Redesigning a minibinder for a LytTR-type domain

The target is an HTH LytTR-type domain-containing protein from Bacillota, possibly just one domain of it. The binding site spans several strands and nearby loops.

Target sequence: MKVEIQKVNSYEEEQALLRVVKVTESVQTAVNALENSDPAITARSNGETLLCPIDKIYYIESVDKRTFVYTKDNCLEVQYRLYELENTLSRNFFRAAKAMIINMRKIKSVRAELNGRMTAELLNGERVIIARTYVKELKERLGL

Starting binder, 73 residues: MSPLVEFALDPFDPILERVRRGDDDDDDEDVEELFSSLLSRMAVRFASQGISSEEFERLASEMIRLFEEAKRQ

Predicted structure:
Amino acid sequence: MKVEIQKVNSYEEEQALLRVVKVTESVQTAVNALENSDPAITARSNGETLLCPIDKIYYIESVDKRTFVYTKDNCLEVQYRLYELENTLSRNFFRAAKAMIINMRKIKSVRAELNGRMTAELLNGERVIIARTYVKELKERLGL
Amino acid sequence: MSPLVEFALDPFDPILERVRRGDDDDDDEDVEELFSSLLSRMAVRFASQGISSEEFERLASEMIRLFEEAKRQ
């Protein structure tokens, strides 16, 4: 079976169409996996295990091989490396620095800095830095 | 310890560990910028939750002291 994947801008736009001669067991297994997909990742906080909805994530930071997911009000640790998250999260998640991924849907505004970097102000007022080597790609994604 | 204080300290611990180790891992940004960025983001979160500037400054001062101490190893 040929598979084509096209990125969309939100989970609400996600859909799948399977064109098959017959619904085999393997096709049904793929359908079940897609229909049971919840857009959340497993996180830990204060010894508790939590499900963190992906659309609540503002940015993700790696520090000393530990990965922290920041929501509006919380910081949660996850057991994924940035490269794993970069490969599995939607196109709205952008690698802004070697150690940081931002959710572009949470960006309120961006500002160029004199040192060739950019600052993104997020919807909650926090500011994160886009490292110089990633600025060109961010500008392209934002149509700047 | 309040949940907000615990939130602020969780990402600080690995920053300190990196400073104490002195390792220039390819995954690592400038540790001074990581720390400065953490403090700036904490200031926004503390203010948004009504934490006094005095309480934030006390925590930030202790974090700065620990960070500078770790650099001297």

All structures and binding effects described here are computed predictions, not measurements.

Initially, the binder's first helix lies against target V63, F68, Y70 and C75, while its second forms salt bridges with target E61, R117 and E126. Mutations always name binder residues, and their contact partners belong to the target. Each mutant is built on and compared with the template, the best design so far.

Q: R18 in helix 1 grazes target D64, and loop residue D28 grazes K98. Does binding get worse or better with R18E+D28R?

A: Worse, the prediction says. No reliable pose emerges. Both reversals put like charges near each other, so repulsion is plausible.

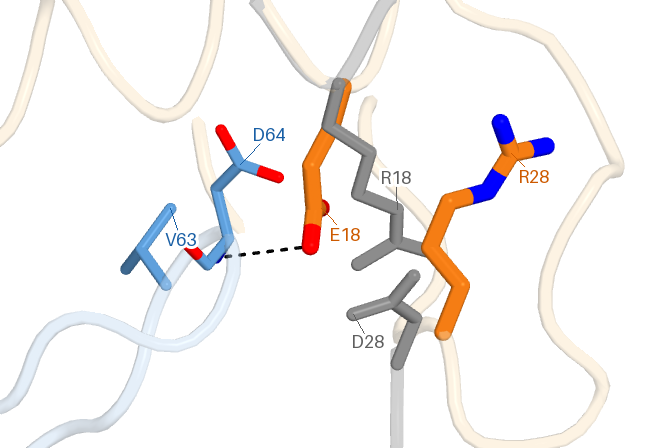
R18E+D28R with target V63 and D64, showing old side chains in gray, new ones in orange and target residues in blue. Throughout, dashed lines are the polar contacts of just the one model drawn; the description keeps to bonds found in a majority of the models.

Q: V5 in helix 1 has no steady partner, while V44 in helix 2 rests on target G125 and E126. How should V5A+V44T rank?

A: Above the template in predicted binding, so it takes over. T44 keeps both partners, binder D27 gains target K98, and binder R45 gains packing against Y70 and D73. Threonine may suit this polar edge, though neither mutation is tested alone.

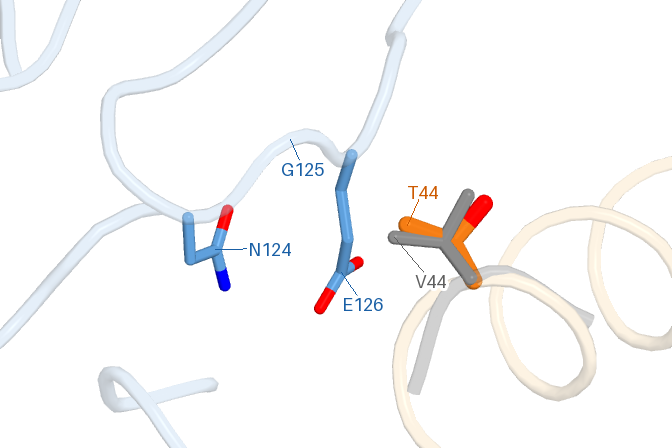
V44T beside target N124, G125 and E126.

Q: Loop residue D25 brushes target K98. R41 in helix 2 lies against Y59, hydrogen-bonds to it and forms a salt bridge with E61. What does D25S+R41E do to binding?

A: Predicted binding is greatly reduced, leaving no dependable pose. Glutamate at 41 probably turns attraction to E61 into repulsion.

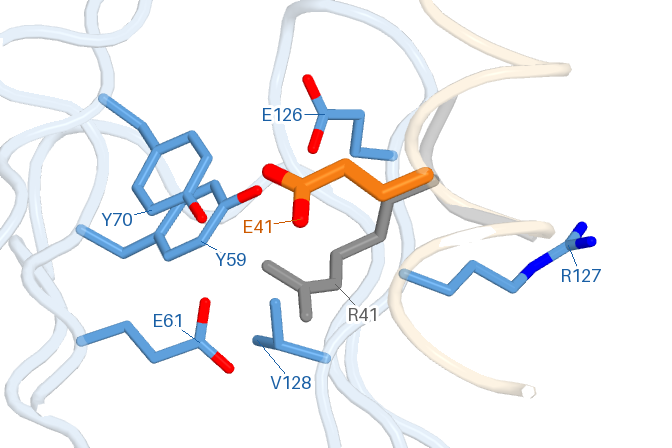
R41E overlaid on the earlier pose, with target Y59, E61 and E126.

Q: R18 now leans on target D64, and Q49 in helix 2 on D73. Is R18F+Q49L harmful or helpful?

A: Very harmful, as modelled. The binder's placement becomes uncertain, perhaps because hydrophobic side chains are poor companions for these aspartates.

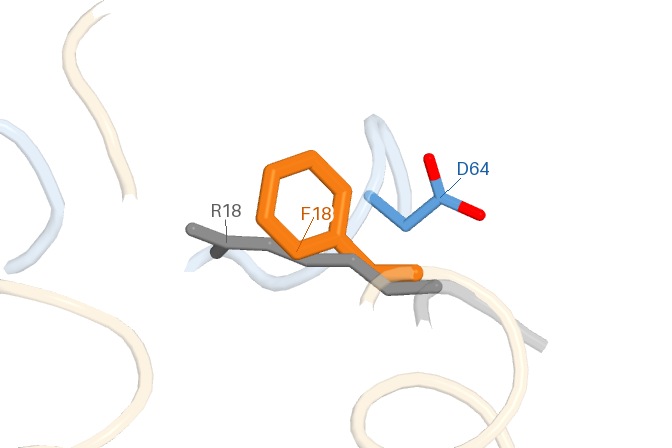
R18F beside target D64.

Q: R21 in helix 1 forms a salt bridge with target D64. R45 in helix 2 forms one with E126, touches Y70 and D73, and hydrogen-bonds to the backbone of T71, K72 and D73. Does binding rise after R21K+R45K?

A: No, it is predicted to fall sharply, with no trustworthy pose. Both charges survive, suggesting that arginine's reach and forked hydrogen-bonding tip matter at one or both positions.

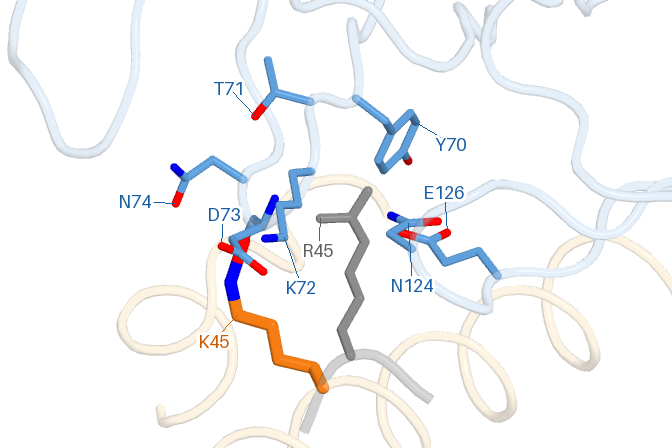
R45K near target T71, K72, D73 and E126.

Q: I15 in helix 1 skims target V63, while R45 holds the 71–73 loop and E126. Is binding worse or better with I15V+R45L?

A: Much worse, by prediction. No clear pose forms, probably because leucine supplies neither arginine's hydrogen bonds nor its charge.

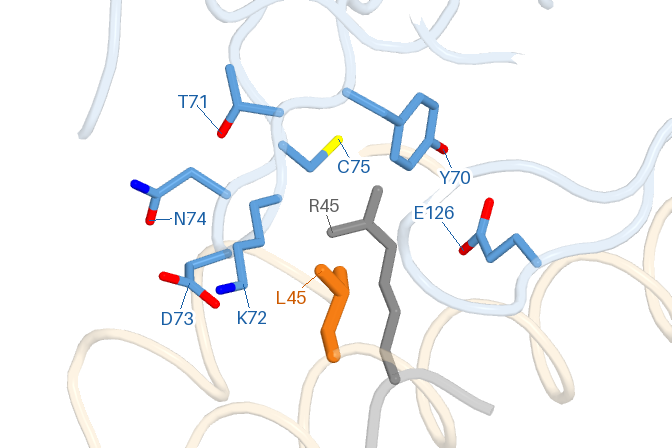
R45L near target Y70, K72 and E126.

Q: L38 in helix 2 lightly touches target Y70, beside the same R45 network. Where does L38I+R45I rank?

A: Far below the template in computed binding, again without a convincing pose. Every R45 replacement accompanies a large loss, which points to the arginine, although each comes with a second mutation.

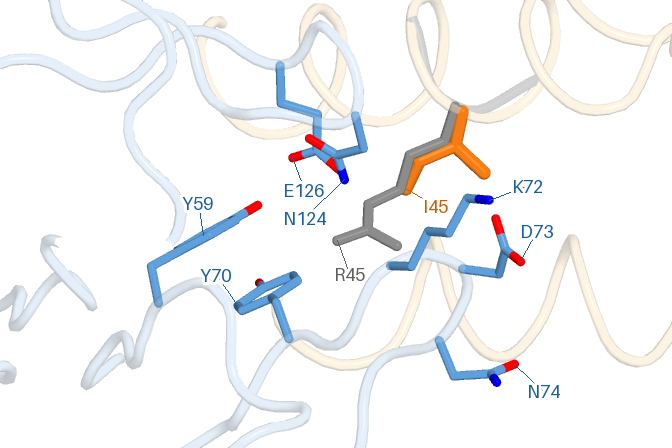
R45I overlaid on the earlier pose, with target Y70, D73 and E126.

Q: D10 in helix 1 sits against target F68. What is the consequence of D10G?

A: Enhanced predicted binding, and a new template. Glycine only brushes F68, and binder R45 and Q49 stop packing against D73. The contacts do not explain the gain, though removing a charge beside an aromatic ring may help.

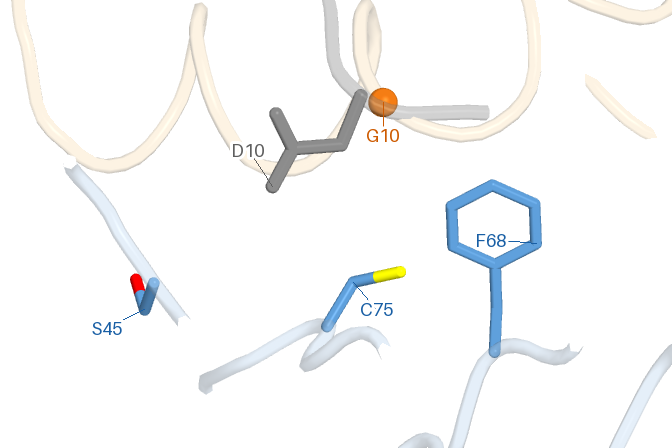
D10G near target F68 and C75.

Q: F7 in helix 1 rests on target Y70 and C75, and R41 engages Y59, E61 and E126. Does F7Y+R41W harm or help the complex?

A: It is predicted to do severe harm, leaving the pose unresolved. Bulky, neutral tryptophan cannot keep the E61 salt bridge, a likely cause, though F7Y may contribute.

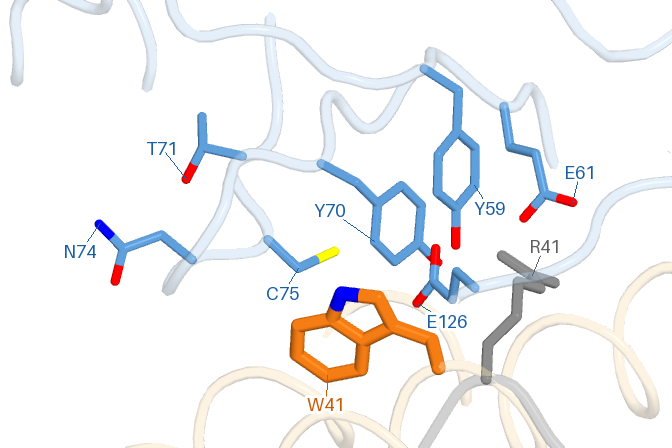
R41W near target Y59, E61 and E126.

Q: S48 in helix 2 has no lasting target contact. Does binding rise after S48N?

A: Yes, predicted binding rises, and the mutation is kept. N48 hydrogen-bonds to the backbone of target N124. Its longer amide side chain probably spans a gap that serine cannot.

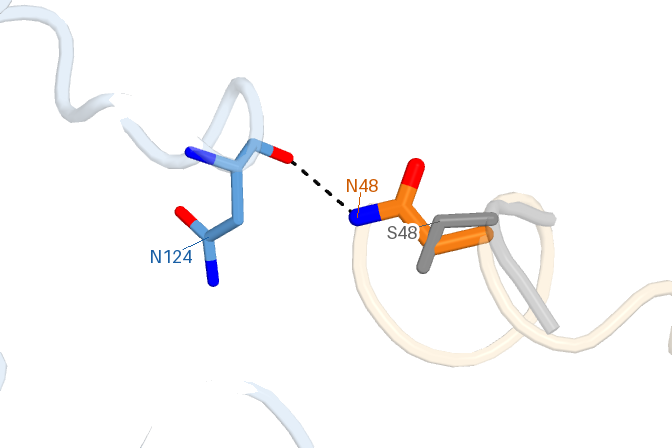
S48N beside target N124.

Q: F7 still contacts target Y70 and C75, and loop residue D27 forms a salt bridge with K98. Does F7I+D27S make binding worse or better?

A: Most likely neither, according to the prediction, so the template stays. I7 merely grazes target N46, and S27 has no steady partner. Binder P11 trades C75 for V63 and binder R41 leaves E126, while binder R45 and Q49 regain packing against D73. Gains and losses may cancel.

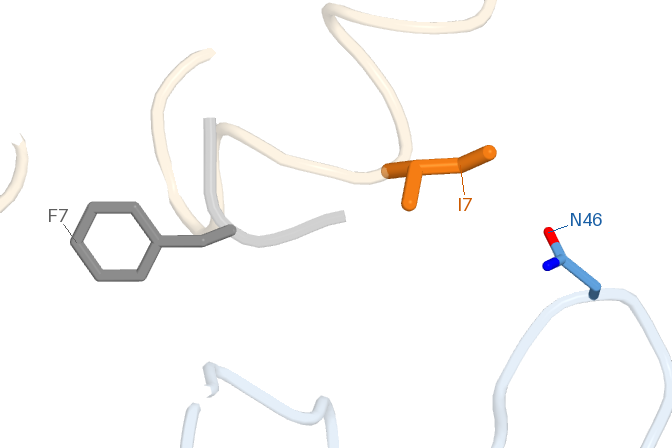
F7I near target N46, with the old binder overlaid on the new pose.

Q: G10 skims target R66 and F68, and E33 in helix 2 forms a salt bridge with R117. How should G10W+E33Y rank?

A: Far below the template, as computed. W10 meets target Y70 and Y33 meets I129, but the salt bridge disappears and binder P11 loses C75. The added bulk apparently cannot repay those losses.

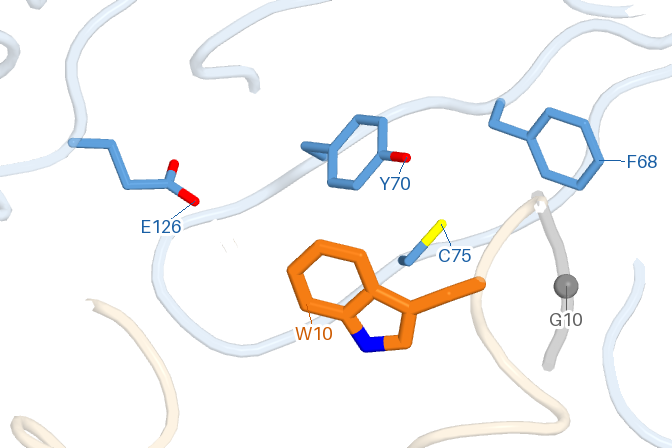
G10W near target F68, Y70 and C75.

Q: In helix 1, D13 brushes target R66, and P14 rests on V63, R66 and F68. L38 grazes Y70. What follows from D13E+P14A+L38F?

A: Enhanced binding is predicted, and all three join the template. E13 and F38 keep the same faint contacts, A14 retains V63 and F68, and binder D26 gains a salt bridge with K98. Replacing proline may steady the helix, but no single mutation can take the credit.

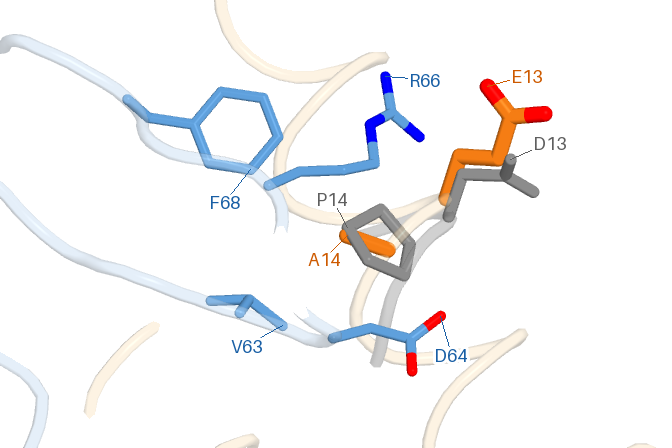
D13E+P14A near target V63, R66 and F68.

Q: A14 contacts target V63 and F68, I15 contacts V63, and R41 still engages Y59, E61 and E126. Is A14R+I15L+R41G harmful or helpful?

A: Strongly harmful in the prediction, with no credible pose. Glycine removes R41's side chain altogether, and arginine at 14 may crowd a hydrophobic patch.

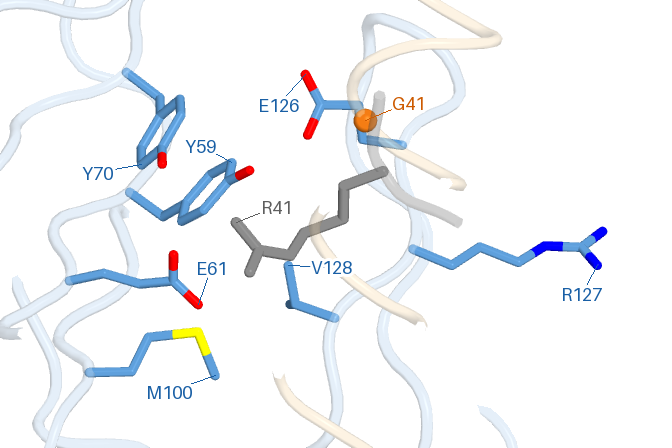
R41G near target Y59, E61 and E126.

Q: F7 now lies against target N74 and C75, while F46 in helix 2 has no steady partner. Does binding rise after F7I+F46A?

A: Yes, it is expected to rise, and this mutant becomes the template. I7 touches D73, N74 and C75, A46 still lacks a partner, and binder Q49 loses a hydrogen bond to the D73 backbone. Since F7I+D27S is neutral, the gain may depend on F46A or the changed background.

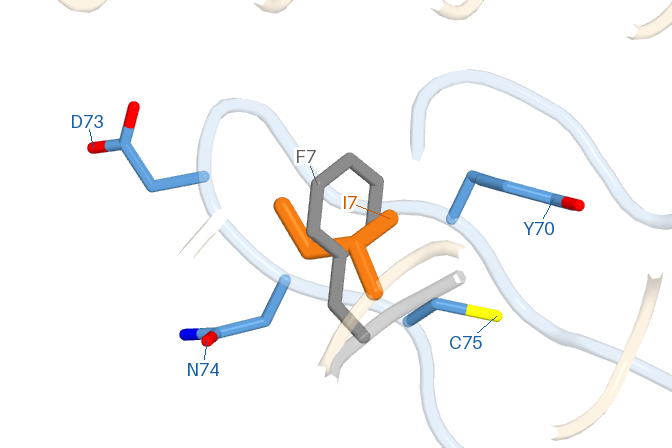
F7I near target D73, N74 and C75.

Q: Loop residue D26 has no persistent target contact in this template. Is binding worse or better with D26V?

A: Most likely neither, as modelled, and the template stands. Valine finds no steady partner either, which may explain the indifference.

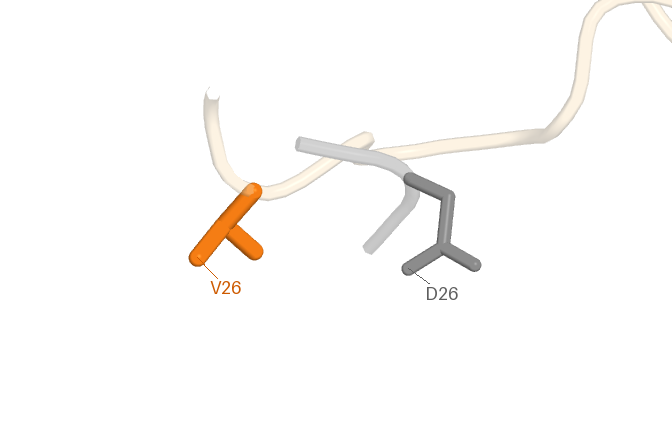
D26V with the old binder overlaid on the new pose and no target residue close enough to draw.

The best design carries V5A+F7I+D10G+D13E+P14A+L38F+V44T+F46A+S48N. Its predicted binding is far better than the starting design's, and its interface is modelled with confidence.

Final sequence: MSPLAEIALGPFEAILERVRRGDDDDDDEDVEELFSSFLSRMATRAANQGISSEEFERLASEMIRLFEEAKRQ

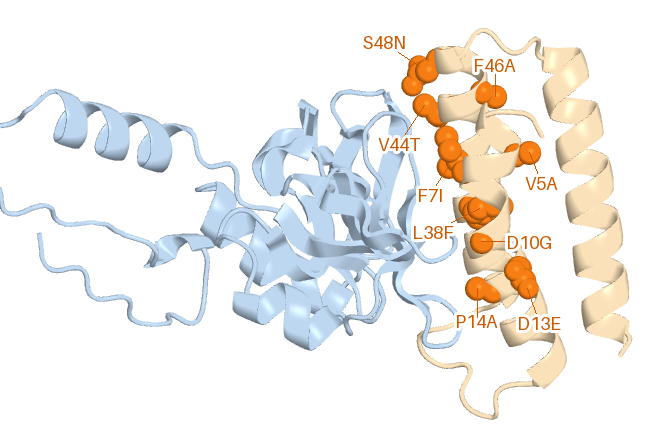
The final complex, with the target pale blue, the binder pale orange and changed side chains as orange spheres.

The predictions favor two arginines on binder helix 2: R41 for target Y59 and E61, and R45 for target E126 and the T71 and K72 backbone. Around them, acidic E33 pairs with target R117, hydrophobic L34 meets V63, small T44 fits against G125 and E126, and the N48 amide reaches the N124 backbone.

On binder helix 1, they favor glycine over aspartate at 10 and compact nonpolar side chains at I7, P11 and A14, which cover the target surface around C75, F68 and V63. Binder R18 and R21 supply positive charge beside target D64. They argue against replacing any of these four arginines, or adding bulky aromatics at 10 and 33, although those warnings all come from combined mutations.